User: The target is a PadR family transcriptional regulator from Coprobacillaceae.

Target sequence: MANKNNLFKLEMLLLGVLRKQDCYGYEITKLIKKYSNNLIIIKDGTMYPILYKLLDDGFISSYDKVVSRKVRVYYHIESSGIEKFNSMVNDYENMVKGINNIIR

Starting minibinder sequence: GSSLYEEAKKYYEEAENSAEFVKLLLEKSPEAKEKVKEIAKELGIDDENEFKDYAYHSFYKLRKAIKKALKSQ

Predicted complex (target, then binder):
Amino acid sequence: MANKNNLFKLEMLLLGVLRKQDCYGYEITKLIKKYSNNLIIIKDGTMYPILYKLLDDGFISSYDKVVSRKVRVYYHIESSGIEKFNSMVNDYENMVKGINNIIR
Amino acid sequence: GSSLYEEAKKYYEEAENSAEFVKLLLEKSPEAKEKVKEIAKELGIDDENEFKDYAYHSFYKLRKAIKKALKSQ
């Protein structure tokens, strides 16, 4: 379930990870936790609905890959997803700027 | 069996989106879960997180297939 009224949308974080590298599902949440220094923890029940929406909207795609004799589902950000990501980052940065004008 | 498709079609009609569809299958279809477990085992998927990834994606793909089949009618 996306956080529509928060400072940022979780879609931005998922796309941000995928912009750097193709990932399998649980790897995405692991990297978000790692990169945020354990501040952002996303549960499966929250992440997968967001992934389905990104897939349905064409912002990402998926494929099967064999890794160490195991099949994993990998996700890949598409060009439209990069455009969406850049828009979300811009919105986030503008919000942070506005908040800073208040609390500085 | 063949009743799995009819059950999935029922949930497709009930669900408003892919997230709800996958949730319904995971919660209410032991047959779908067992089928995915069987296939996952054959593909070497033995980790709980990897299984969840595969199961969620399999049900997402199933919904897309149902939508395509109904659109072609």

Expert: All structures and binding changes discussed here are computed, and none is confirmed by measurement.

User: Consider D46E in the binder. Does it raise, lower or preserve binding?

Expert: It is predicted to preserve it. D46, in a loop, forms a salt bridge with target K70, while the longer glutamate finds no lasting partner. That bridge seems dispensable, and the starting design remains the current lead.

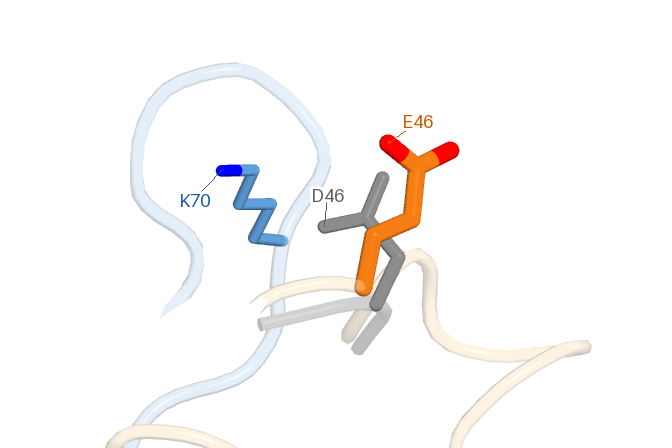
D46E near target K70, with the old side chain gray, the new one orange and target residues blue. These views use one predicted model apiece and draw its polar contacts as dashes; only those that persist from model to model count as bonds in the text.

User: Should I expect A19G to leave binding intact, or change it?

Expert: Expect a change for the better, and this variant becomes the current lead. In helix 2, A19 rests against target P49, whereas glycine only grazes P49 and Y52. Removing the methyl may let the helix settle closer: binder S18 gains a backbone hydrogen bond to target D56, and binder R63 a salt bridge to it, although binder Y60 lets go of it.

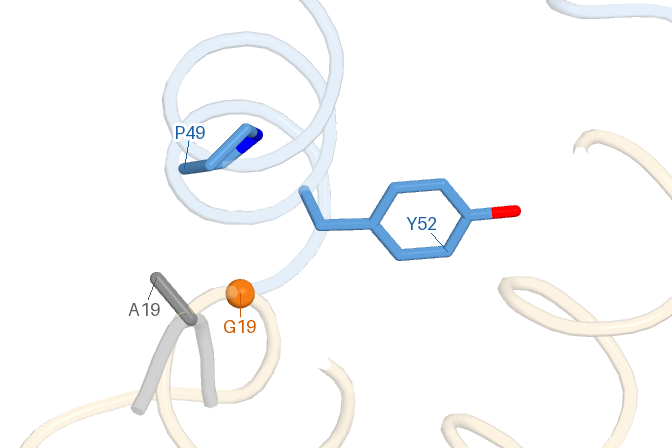
A19G beside target P49 and Y52.

User: If S18D were made, would binding suffer?

Expert: Yes, predicted binding suffers, and the binder can no longer be placed reliably. S18 lies against target Y52 and hydrogen-bonds to target D56. An aspartate there would probably repel that acid.

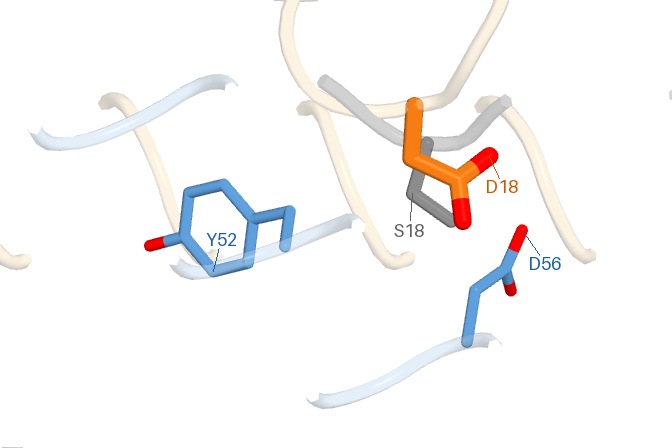
S18D beside target Y52 and D56.

User: Does Y60R give better affinity than the current lead has?

Expert: No, predicted affinity is poorer, with no dependable binding geometry. The ring of Y60, in helix 4, covers target Y52 and L55. A flexible, charged arginine is likely a poor substitute on that hydrophobic patch.

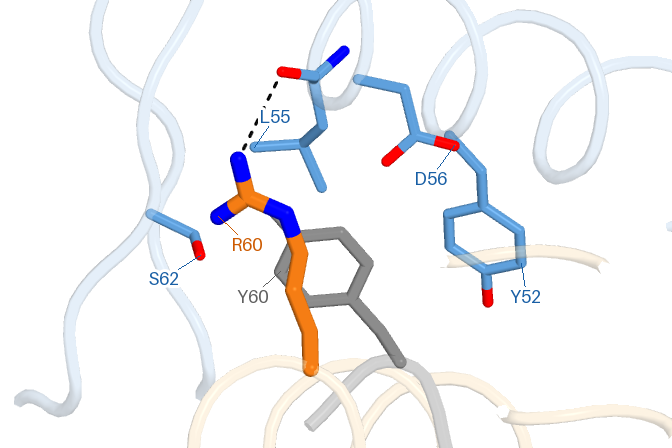
Y60R with target Y52, L55, D56 and S62.

User: What does D53F do to binding?

Expert: It lowers predicted binding and leaves the docking uncertain. Binder D53, in helix 4, hydrogen-bonds to the backbone of target G25 and to target Y48. Phenylalanine can make neither bond and may crowd this polar site.

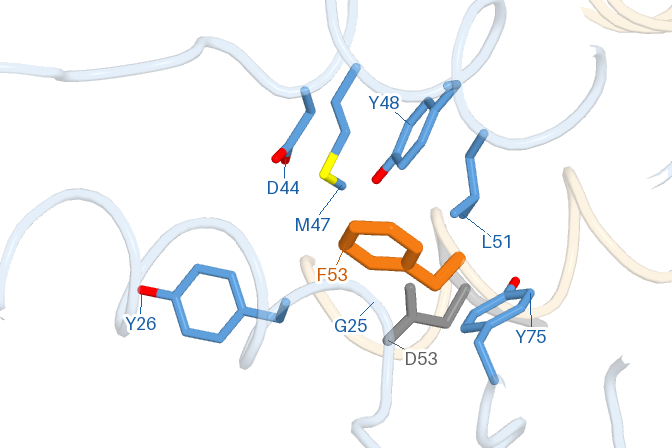
D53F among target residues including G25, Y26 and Y48.

User: Would L25V leave binding intact?

Expert: It changes predicted binding for the better and is carried forward. Neither leucine nor valine at this helix 2 position keeps in contact with the target. Elsewhere, binder S18 leaves target Y52 and binder H57 loses its hydrogen bond to target S62, so the contacts do not explain the gain.

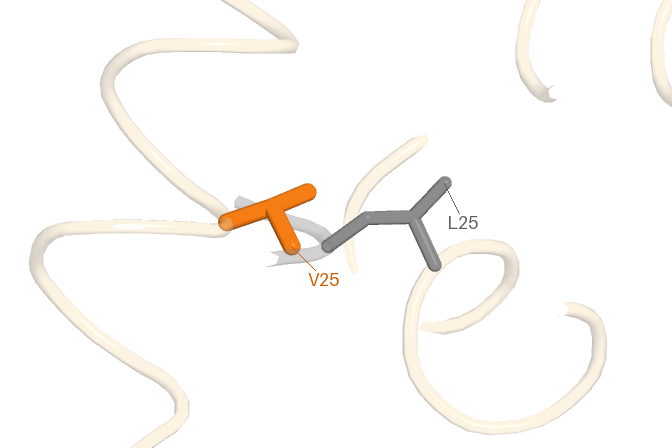
L25V, with no target residue close enough to draw.

User: Would binding suffer with G19L/K23S/K52F/H57V?

Expert: Yes, severely in the prediction, which yields no trustworthy arrangement. In the current lead, G19 and K23 sit by target P49, K52 pairs with target D44, and H57 meets target Y52 and V73. Leucine may be too bulky at 19, and phenylalanine cannot form a salt bridge, but no single replacement can be blamed.

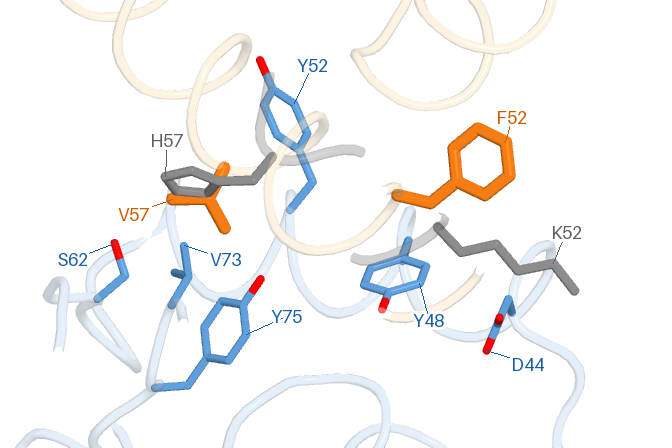
H57V and K52F with target residues including D44, Y52 and V73.

User: Does R63E improve affinity?

Expert: No, computed affinity is far poorer, and the binder's placement becomes unreliable. R63, in helix 4, forms a salt bridge with target D56. Glutamate would turn that attraction into repulsion, a plausible cause.

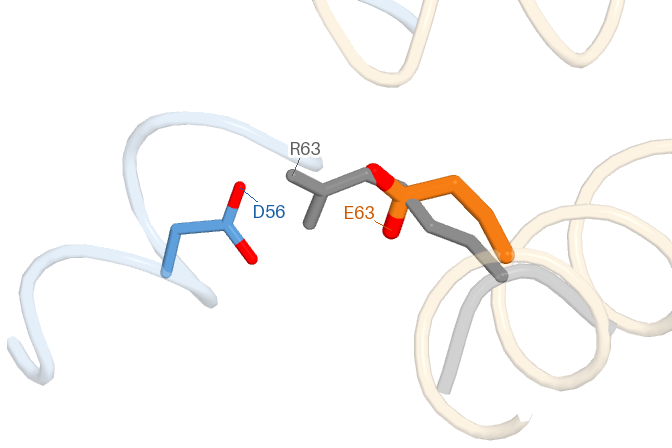
R63E beside target D56.

User: Consider Y56F. Is binding raised, lowered or preserved?

Expert: Lowered, according to the prediction. Both rings at this helix 4 position nestle against target Y48 and Y52, and the phenylalanine variant even adds a backbone hydrogen bond to Y52. Binder E50 loses some contact with target K70, but nothing clearly explains why the hydroxyl matters.

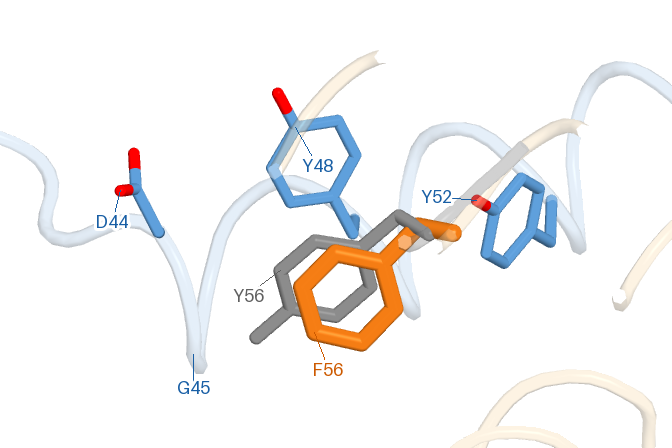
Y56F with target D44, G45, Y48 and Y52.

User: Should I expect E13K/E50D/Y54F to change binding?

Expert: Yes, the modelled change is for the better, giving a new current lead. Position 13 in helix 1 and position 54 in helix 4 have no stable target contact before or after. The shorter D50 keeps the salt bridges E50 makes with target K70 and R72. The source of the gain is unclear.

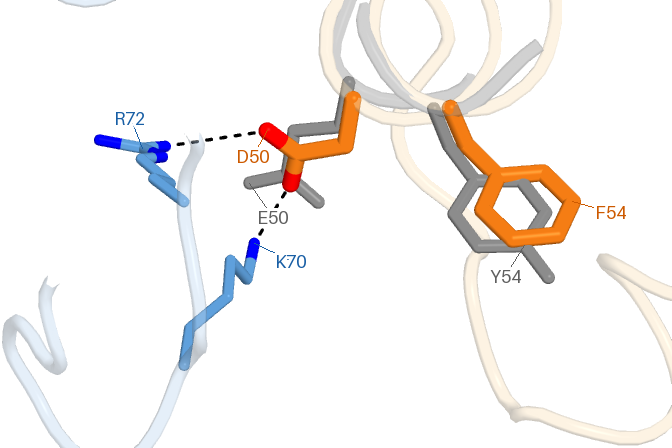
E50D and Y54F with target K70 and R72.

User: If G19A restored the alanine, would binding suffer?

Expert: Yes, predicted binding drops sharply. Where glycine skims the surface, alanine presses on target P49. Binder V22 loses contact with that proline, and binder S18 loses its backbone hydrogen bond to target D56. Even a methyl appears to hold helix 2 away.

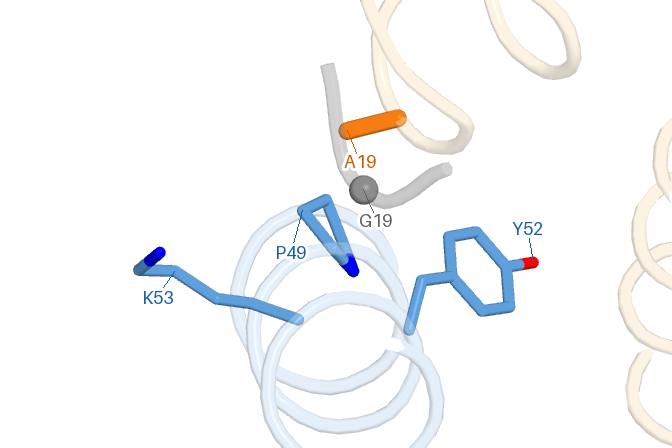
G19A beside target P49, Y52 and K53.

User: Does K52T give better affinity?

Expert: No, predicted affinity is about equal, so the current lead stays. Binder K52, in helix 4, forms a salt bridge with target D44, while threonine leans on target Y48 instead. The new contact may offset the lost one.

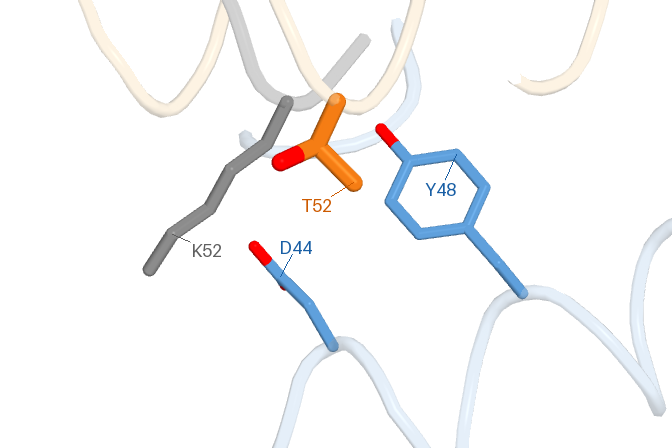
K52T with target D44 and Y48.

User: How does D53E/Y56I/Y60I affect binding?

Expert: It greatly lowers predicted binding, and no credible docking emerges. In the current lead, D53 hydrogen-bonds to target Y48 and the Y26 backbone, while Y56 and Y60 cover target Y48, Y52 and L55. Isoleucines may fit that surface less well than flat rings, though the replacements cannot be separated here.

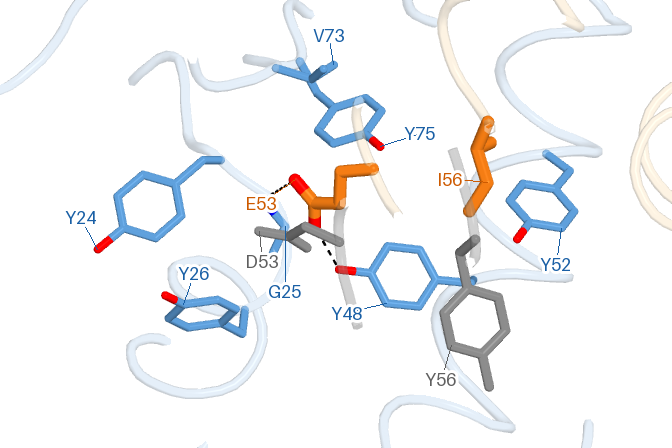
D53E and Y56I with target residues including Y26, Y48 and Y52.

User: Does N17L/K23M/K52Q leave binding intact?

Expert: No, the predicted change is much for the worse. The loop contact between binder N17 and target K53 disappears, M23 only brushes target G45 and P49, and Q52 gives up the salt bridge to target D44. Binder V22 also leaves target P49, and binder R63 leaves target D56. These losses may add up.

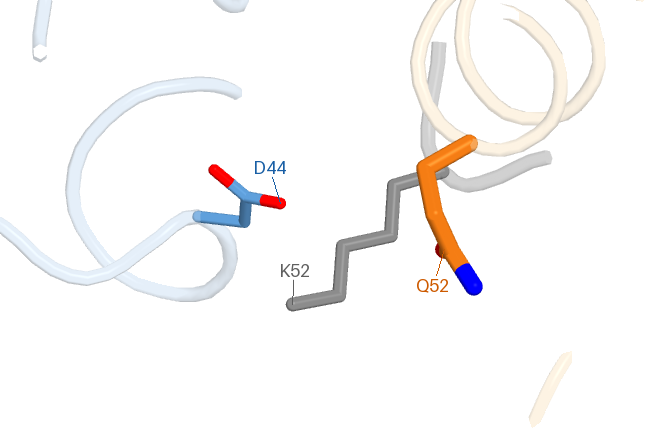
K52Q beside target D44.

User: Would R63Q hurt binding?

Expert: No, it is predicted to hold steady, and the current lead is unchanged. Glutamine drops the salt bridge to target D56, but binder Y60 gains a hydrogen bond there. This suggests that R63E suffers more from its negative charge than from the missing bridge.

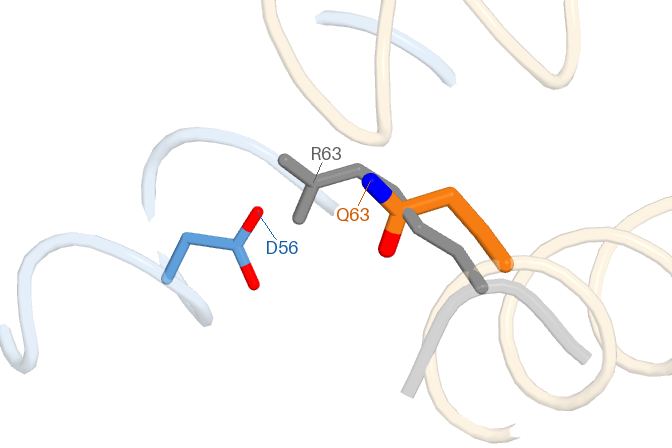
R63Q beside target D56.

User: Is affinity better with S18F/D50M/Y56E?

Expert: No, it is computed to be far poorer. F18 lies on target P49 and Y52 without serine's hydrogen bonds to target D56. M50 touches target K70 and R72 but cannot pair with their charges, and E56 puts an acid where a ring met target Y48 and Y52. Any of these mismatches could contribute.

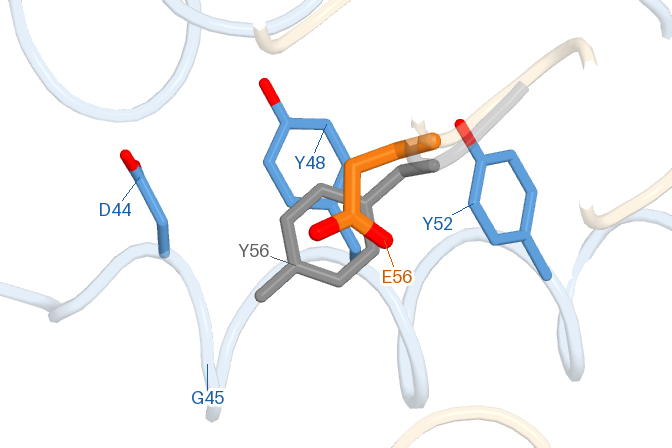
Y56E with target D44, G45, Y48 and Y52.

User: Consider D53E alone. What happens to binding?

Expert: Predicted binding rises, and this becomes the current lead. Aspartate hydrogen-bonds to target Y48 and the Y26 backbone. Glutamate instead reaches a salt bridge with target R72 and a hydrogen bond to the target V73 backbone, which may explain the gain. It also points to the isoleucines as the likelier problem in D53E/Y56I/Y60I.

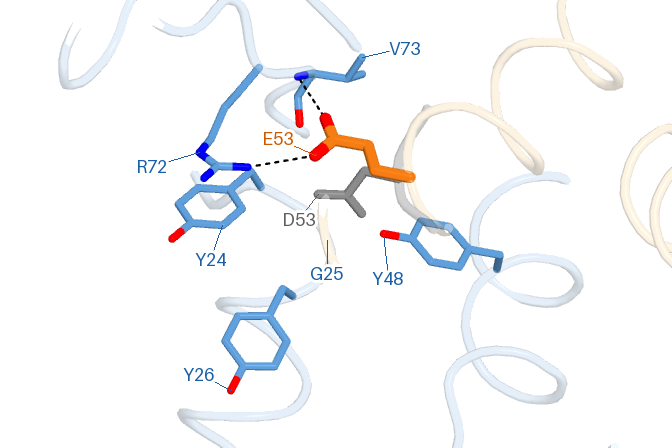
D53E with target residues including Y26, Y48, R72 and V73.

User: Should I expect S18G to change binding?

Expert: Yes, expect it to be much worse. Glycine keeps the backbone hydrogen bond to target D56 but loses the side-chain one, along with the contact with target Y52. Binder V22 also slips off target P49. Serine's hydroxyl probably helps anchor helix 2.

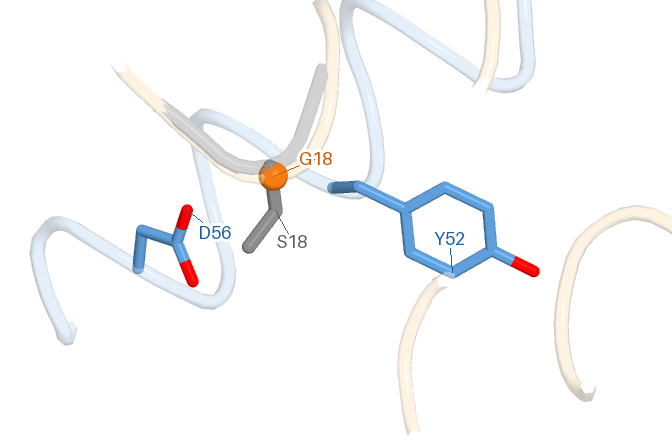
S18G beside target Y52 and D56.

User: If L26F/E53D/H57Y/K71A were made, would binding suffer?

Expert: No, predicted binding improves, and the variant is kept. Y57 retains histidine's contacts with target Y52 and V73, lays its larger ring against Y52 and adds a hydrogen bond to target S62. D53 trades target R72 and V73 for G25, Y26 and Y48. Binder F26 and A71, like their predecessors, stay clear of the target, while binder K64 gains a salt bridge with target D56. Y57 is a plausible contributor, but no variant isolates it.

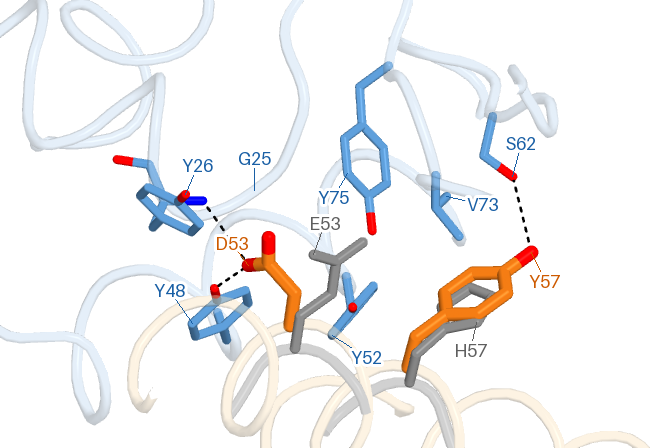
E53D and H57Y with target residues including Y26, Y48, Y52, S62 and V73.

User: Which design is best overall?

Expert: That last variant, which is predicted to bind far better than the start and has a confidently modelled interface. It carries E13K/A19G/L25V/L26F/E50D/Y54F/H57Y/K71A.

Final sequence: GSSLYEEAKKYYKEAENSGEFVKLVFEKSPEAKEKVKEIAKELGIDDENDFKDFAYYSFYKLRKAIKKALASQ

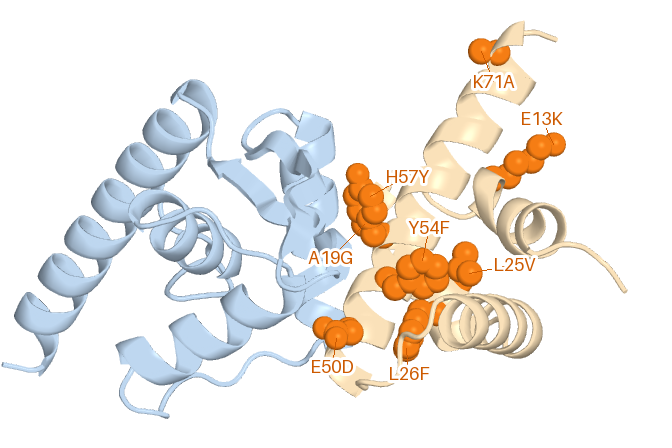
The final complex, with the target pale blue, the binder pale orange and side chains that differ from the start as orange spheres.

User: What does this target want from a binder?

Expert: The predictions favor aromatic rings on helix 4 over target Y48, Y52 and L55: tyrosines at binder positions 56 and 60, and probably at 57. Binder position 53 suits an acid, either aspartate bonding to target Y48 and the Y26 backbone or glutamate reaching target R72. An acid at binder position 50 complements target K70 and R72.

On helix 2, they favor serine at 18 to hydrogen-bond with target D56, and glycine at 19, which appears to let binder V22 rest on target P49 and Y52. The salt bridges from binder positions 46, 52 and 63 each seem replaceable.

They argue against acids at 18 or 63 facing target D56, glycine at 18, even a methyl at 19, phenylalanine at 53 or 56, and arginine at 60.